Q: What is the target?

A: It is LolA from Campylobacter, the carrier protein that ferries lipoproteins to the outer membrane.

Q: Here are the starting sequences.

Target: MKKIFLILVFLVNSYSSDEERLKNMIKIGNISGDFNQTKVLTSFKNPIKSEGVFKIYDKTFEQNTTKPFKASIKVNKDGVFEYKDGNFIKINSNFDEELFLNIFTLNFDKLKQNFDYKLEFEDGWRVILKPTGIMAKIFKNIEIYGKNHVKKIILNESNGDQTIYNFFNIK

Minibinder: ELEFNENMRSFLSNLYTEERVEKIRELYESMPPEDREIFRGLLAIYRRKFGSIDDPELREMIREEAIRELSRFLEDQEEKRQ

Folding the sequences together gives this model.
Amino acid sequence: MKKIFLILVFLVNSYSSDEERLKNMIKIGNISGDFNQTKVLTSFKNPIKSEGVFKIYDKTFEQNTTKPFKASIKVNKDGVFEYKDGNFIKINSNFDEELFLNIFTLNFDKLKQNFDYKLEFEDGWRVILKPTGIMAKIFKNIEIYGKNHVKKIILNESNGDQTIYNFFNIK
Amino acid sequence: ELEFNENMRSFLSNLYTEERVEKIRELYESMPPEDREIFRGLLAIYRRKFGSIDDPELREMIREEAIRELSRFLEDQEEKRQ
């Protein structure tokens, strides 16, 4: 009995240790900054680019695209919202933004619902999300890079397309 | 090359009414080439997503996202072309 217990404790501590290490490398609290997004399609010669600003506050992710056209998305525990005609209106889930809230808040319990993950630590940190179940129909994998903040997210889609986000000028 | 073609009309007809598609065509033809290219890129994104996914629930989610993103772009264009 004691040997089995020690094995279980070791396995739990190993996973908790890597997650704690990552949480200790990232500044917790409100942050804001700039982002750019590049969509690379295998069959389209010009990448599709956008840019704007983002904020994390009170377990809320807010993305305000300024180019090529304005769009504002807010995500919290109550859902996903789009700014339209002076108001935030609840919409059906957008995978990217809802996923980003869980990434930026290091909500591994939520991430585990649709992904297995692997943490690596070399010159900062890297998280690889491998989709499970229905998410595998959308994503091949998701790569997340950072140091004291999330700096890059790469969405590798099952159709071979990529969406690349860079986050910079983080305050 | 950047003209409104039957492939664009056919795809948009899955998302909008015939009346709306005709208004979209008129707006598209008033766009400068750089904005036409952005619109064509948005269509390409969603056309490829629909082509790779056969699950009905995921397809409906993609359809709703396509309508939201295309409509945001088109509304922005309508404001610019006033």

Where do they meet?

A: The binder's third and fourth helices lie against target strands, loops and short helical stretches. The site mixes nonpolar residues, including L41, F44, F69, F95 and I138, with charged ones such as K39, E82, D96, E157 and D161. All structures and binding outcomes here come from computation, not measurement.

Q: Each candidate carries replacements in the parent, the best binder so far. How would binding shift with S52→Q?

A: It would likely weaken. The loop serine only grazes target N159, whereas glutamine hydrogen-bonds to it and to the target's K137 backbone. However, binder L42 loses target F69, and binder K49 loses its salt bridge to target E157. Those losses may outweigh the new bonds.

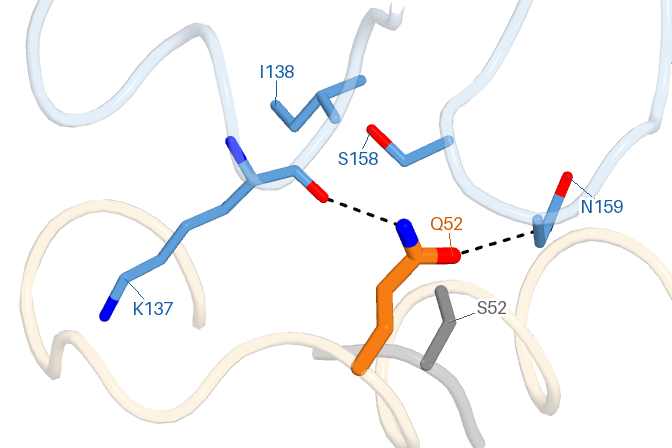
S52→Q near target K137 and N159, with the old side chain gray, the new one orange and target residues blue. These views use one predicted model apiece and draw its polar contacts as dashes; only those that persist from model to model count as bonds in the text.

Q: Does R68→E undermine what the parent does well?

A: Yes, predicted binding falls. In the fourth helix, arginine rests against target I91, while the shorter glutamate hardly reaches I91 or N92. It also brings negative charge near target E82, which may be unfavorable.

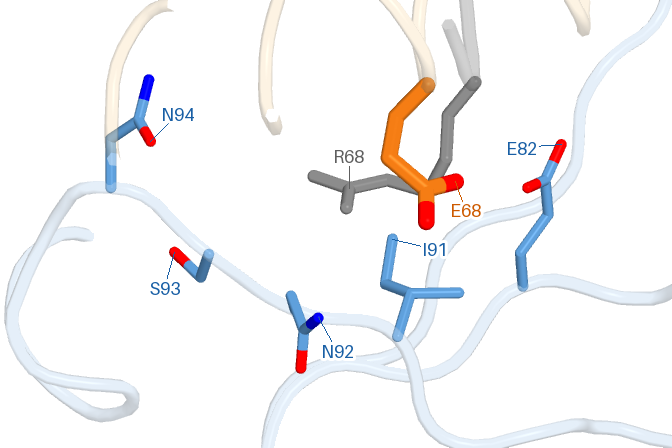
R68→E beside target E82, I91 and N92.

Q: Suppose the replacement is R68→H. What happens to binding?

A: It is predicted to drop sharply. No reliable bound arrangement emerges, so there are no new contacts to read. Histidine may lack the reach and positive charge that suit arginine to its place beside target I91.

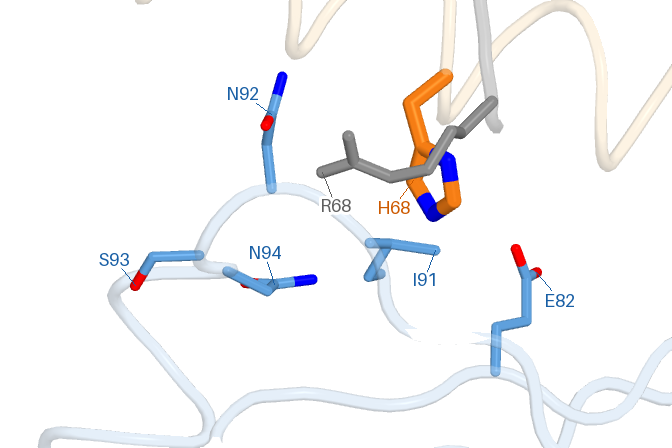
R68→H near target E82, I91 and N94.

Q: What is the effect of G41→F?

A: Negative, by prediction. Glycine in the third helix scarcely meets the target, and phenylalanine adds packing on target K39, L41, F44, P47 and I48. Yet binder I45 loses target I48, and binder R72 stops packing on target E82. The ring may gain its contacts by displacing others.

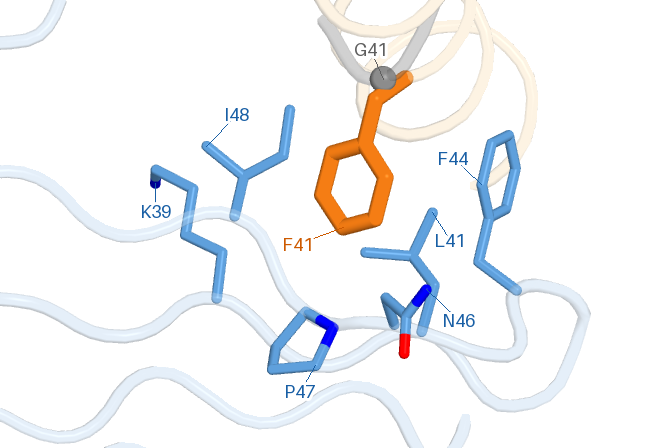
G41→F among target K39, L41, F44, P47 and I48.

Q: True or false: E37→R, R48→L, R68→A and K80→M together strengthen binding.

A: False; modelled binding gets much weaker, and the binder cannot be placed with confidence. In the parent, E37 hydrogen-bonds to target N46, R68 lies on target I91, and K80 skims target P68. Binder R48 bonds to target T42, S43, N159 and D161, a polar network leucine cannot reproduce. That is a plausible cost, but no single replacement can be blamed.

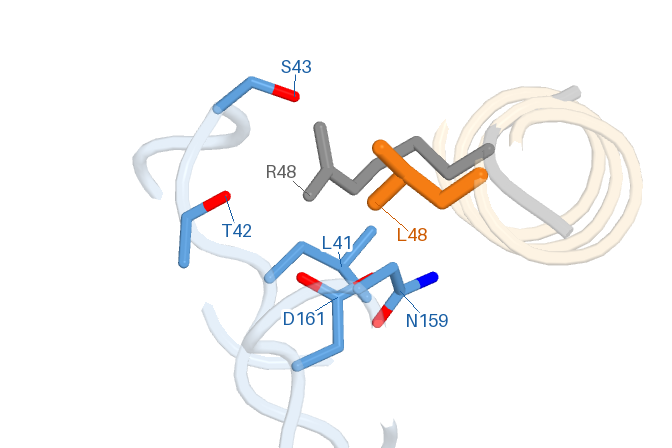
R48→L near target T42, S43, N159 and D161, with the candidate laid onto the parent's pose.

Q: Weaker or stronger: the binder with R68→Y?

A: Much weaker in the prediction, again without a dependable pose. Tyrosine is large, but rigid and uncharged. Taken with glutamate and histidine, it suggests that the spot beside target I91 prefers a long, flexible, positive side chain.

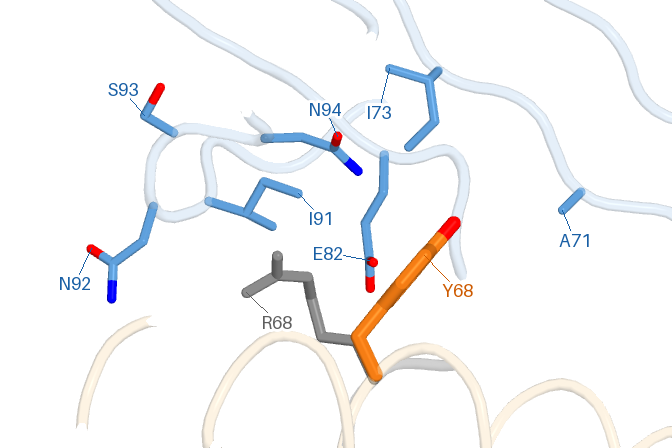
R68→Y near target E82, I91 and N92.

Q: How would binding shift with R48→N, L58→Y, E64→V and F73→Y?

A: It would probably weaken. Binder N48 still hydrogen-bonds to target S43 and D161, but gives up the salt bridge and the bonds to T42 and N159. Binder L58 nestles among target F95, I134, K137 and I138, of which tyrosine keeps only I138. Valine cannot retain the hydrogen bond to target N92, while binder Y73 stays on target F69. Several losses could contribute.

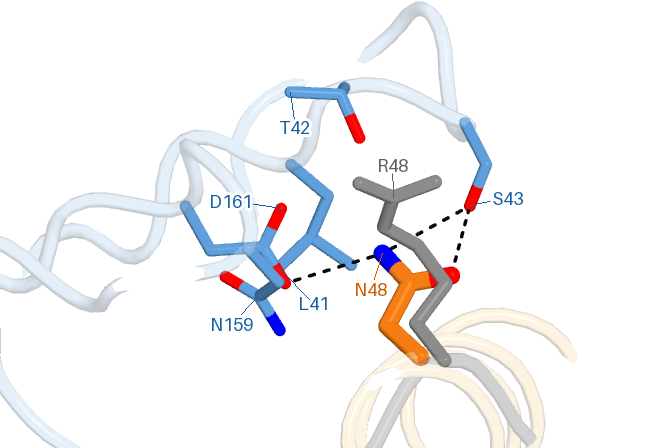
R48→N beside target T42, S43, N159 and D161.

Q: Does E69→G undermine the parent?

A: No, it is expected to keep pace. Glutamate and glycine alike only brush target F69, so this fourth-helix position has little to lose. The salt bridge from binder K49 to target E157 disappears without evident cost. The parent stays.

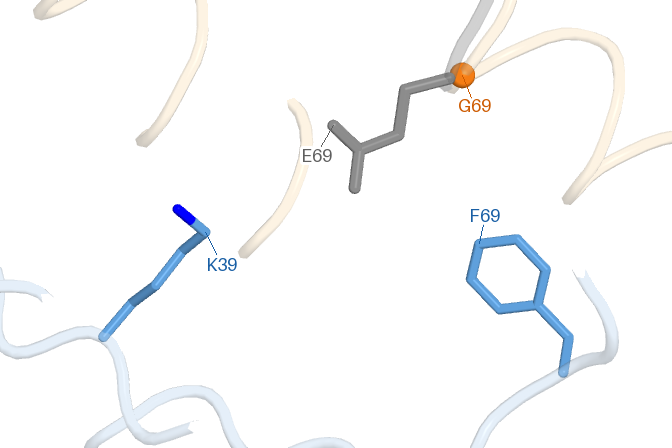
E69→G near target K39 and F69.

Q: Take I38→R, E64→S, R72→F and D76→S. What happens to binding?

A: Predicted binding decreases. Binder R38 keeps target P68 and adds target I48 and the K49 backbone. Binder F72 trades the salt bridge with target E82 for extra packing on I73, and binder S76 still meets target F69. Meanwhile, binder S64 lets go of target N92, and binder L42 and I45 lose target F69 and I48, respectively. Disturbed third-helix packing may matter, though the causes cannot be separated.

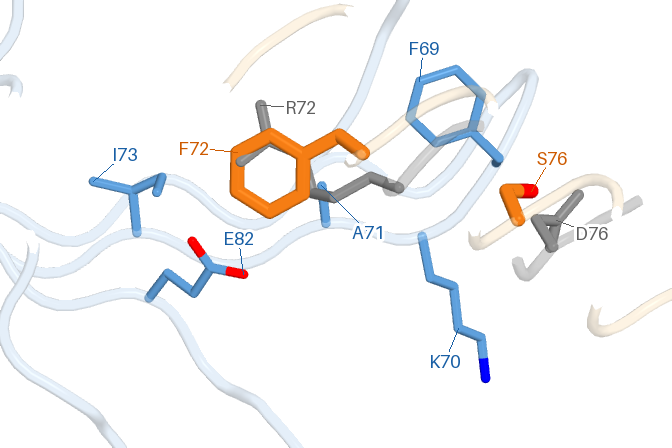
R72→F and D76→S near target F69, A71, I73 and E82.

Q: What is the effect of E37→W, L42→A, K49→A and I53→M?

A: Negative, and strongly so in the prediction, which finds no convincing complex. In the parent, E37 meets target F44 and N46, L42 covers target F69, and K49 pairs with target E157, while I53 has only slight contact. The alanines remove both nonpolar bulk and a charge, perhaps too much at once.

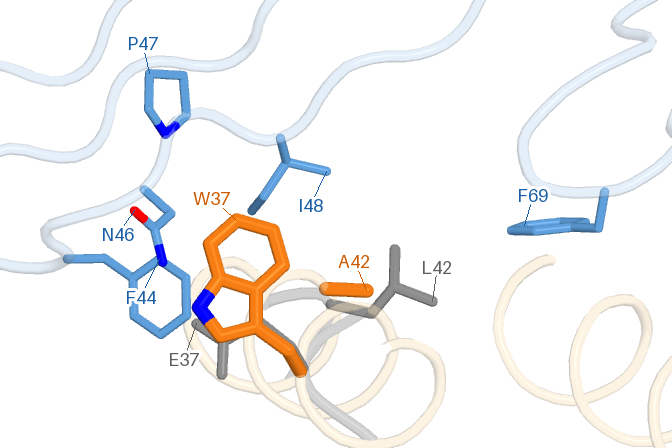
E37→W and L42→A near target F44, N46 and F69, with the candidate laid onto the parent's pose.

Q: True or false: I53→V, M61→E, E64→N and R72→A strengthen binding.

A: False; computed binding is essentially unchanged, and the parent stays. Binder position 53 remains peripheral, position 61 swaps packing on target F95 for a hydrogen bond to S93, and position 64 loses its bond to target N92. Binder A72 keeps only target F69. The old salt bridge to target E82 may be dispensable, although a new one between binder E69 and target K39 could compensate.

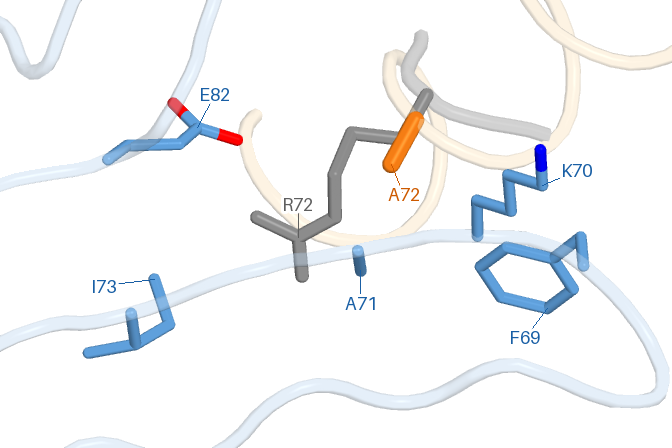
R72→A near target F69, A71 and E82.

Q: Weaker or stronger: the binder with R72→L?

A: Stronger, by prediction, and this candidate becomes the parent. Leucine keeps arginine's packing on target F69 and A71 but gives up E82, against which binder R68 now rests. A medium-sized nonpolar side chain probably suits this patch because it covers the surface without burying a charge.

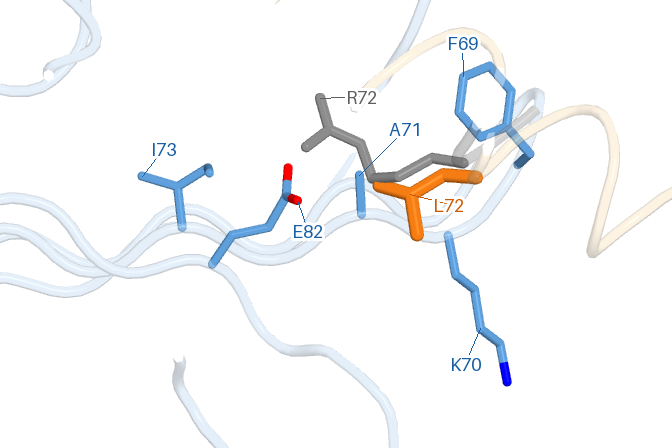
R72→L beside target F69, A71 and E82.

Q: How would binding shift with I45→F?

A: It would probably strengthen, so the replacement is carried forward with L72. In the third helix, isoleucine contacts target K39, L41 and I48. Phenylalanine keeps the first two and extends to E157, while binder L42 moves from target F69 to I48 and binder R40 gains target F44. A longer nonpolar side chain may fill this space better.

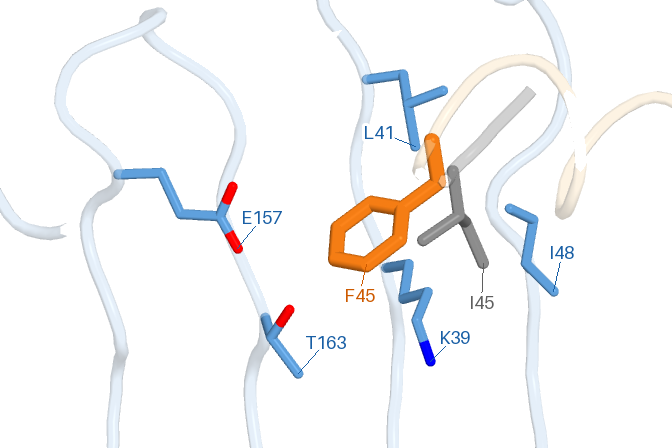
I45→F among target K39, L41, I48 and E157.

Q: Does M61→Q undermine this parent?

A: No, modelled binding holds level, and methionine is retained. It lies against target F95, which the more polar glutamine barely reaches. That fourth-helix contact apparently contributes little on its own.

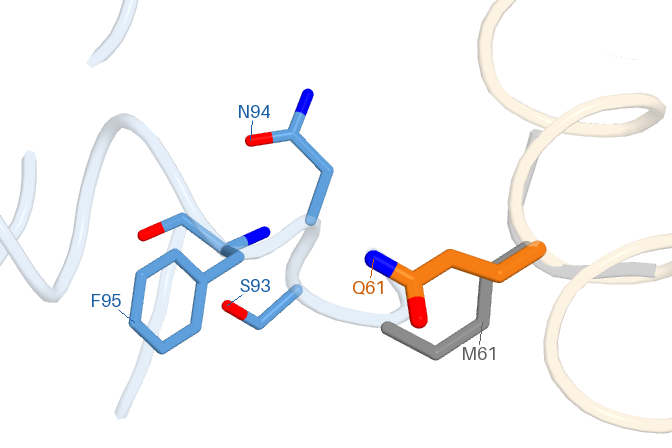
M61→Q near target S93, N94 and F95.

Q: Suppose the replacement is L58→I. What happens to binding?

A: It is expected to stay put, so leucine remains. Isoleucine loses target F95 but keeps I134, K137 and I138, and binder D55 gains a salt bridge to target K137. Either branched nonpolar residue seems to fit here.

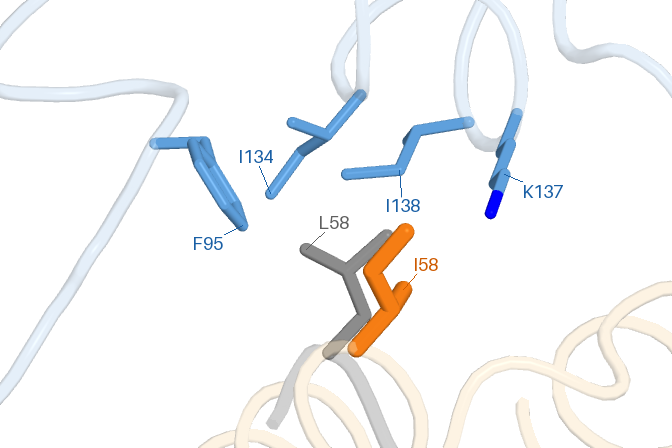
L58→I among target F95, I134, K137 and I138.

Q: What is the effect of F45→M?

A: Neutral, as computed, and phenylalanine stays. Methionine holds target K39 and L41 but not E157. This suggests that neither the aromatic ring nor that extra contact is essential, and that nonpolar length matters more.

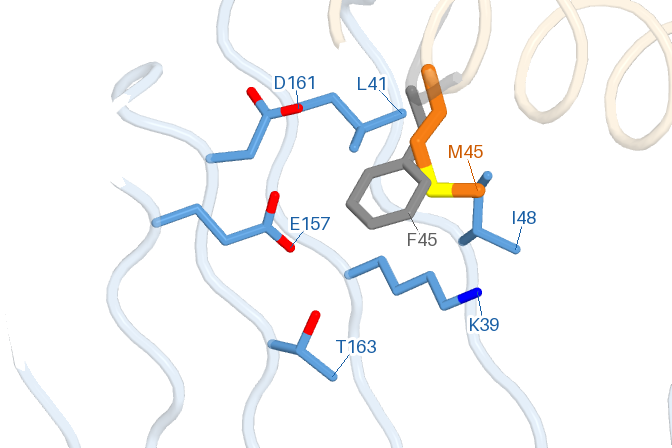
F45→M beside target K39, L41 and E157.

Q: True or false: E37→Y, G41→L, S52→Y and E65→H strengthen binding.

A: False; predicted binding gets far weaker. Binder Y37 keeps target N46 but loses F44. Binder L41 presses on target F44 and I48, binder Y52 leans on target N159, and histidine removes a like-charge clash with target D96. But the whole binder shifts, and its I38, R40 and R48 lose packing on target P68, F44 and D161, respectively. Added bulk at positions 41 and 52 may contribute, in keeping with the earlier single replacements there.

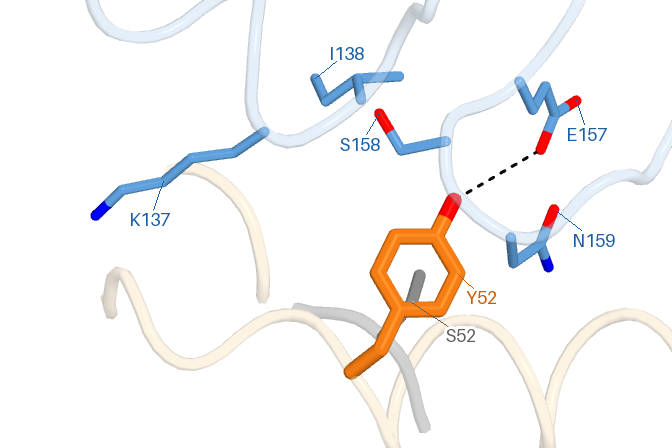
S52→Y near target K137, E157 and N159.

Q: Weaker or stronger: the binder with E1→D, K49→R, E69→T and D76→S?

A: Stronger in the prediction, and all four are kept. Binder K49 pairs with target E157 alone, whereas arginine bridges both D96 and E157 and lies against I138. Binder position 1 makes no lasting contact either way. Binder T69 and S76 ease away from target F69, and position 69 loses a salt bridge to target K39. Elsewhere, binder L42 regains target F69, binder I62 meets target F95, and binder E65 no longer clashes with target D96. Arginine's broad charged tip is an appealing explanation, but its share is not isolated.

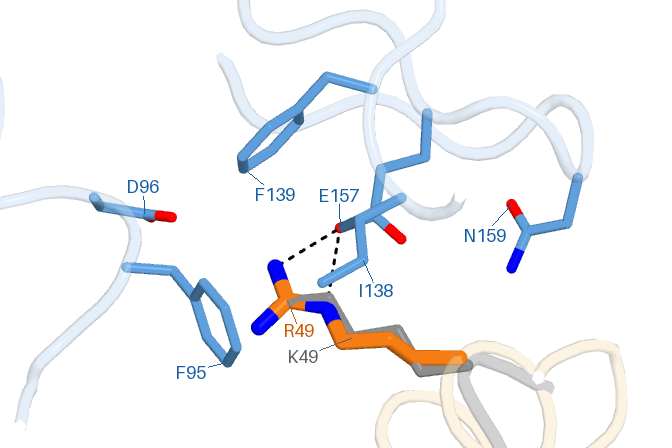
K49→R among target D96, I138 and E157.

Q: Which design is best overall?

A: The one combining E1→D, I45→F, K49→R, E69→T, R72→L and D76→S. It is predicted to bind far better than the start, with a confidently modelled interface.

Final sequence: DLEFNENMRSFLSNLYTEERVEKIRELYESMPPEDREIFRGLLAFYRRRFGSIDDPELREMIREEAIRTLSLFLESQEEKRQ

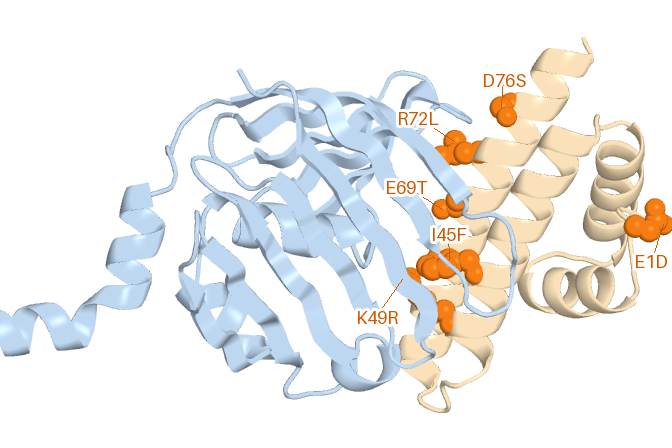
The final complex, with the target pale blue, the binder pale orange and side chains that differ from the start as orange spheres.

Q: What does this target want from a binder?

A: The predictions favor nonpolar packing flanked by long, positive side chains. At binder position 45, that means phenylalanine or methionine against target K39 and L41. At 72 it means leucine on target F69 and A71, and at 58, leucine or isoleucine against target I134 and I138.

Arginine at binder position 68, beside target E82 and I91, has the clearest support among the charges. The arginines at 48, facing target D161, and at 49, between target D96 and E157, also appear favored, though that evidence comes from combined replacements. Binder positions 61 and 69 are more tolerant.

The predictions disfavor acidic or ring-shaped side chains at 68, and added bulk at 41 or 52, where new contacts come at the expense of existing ones.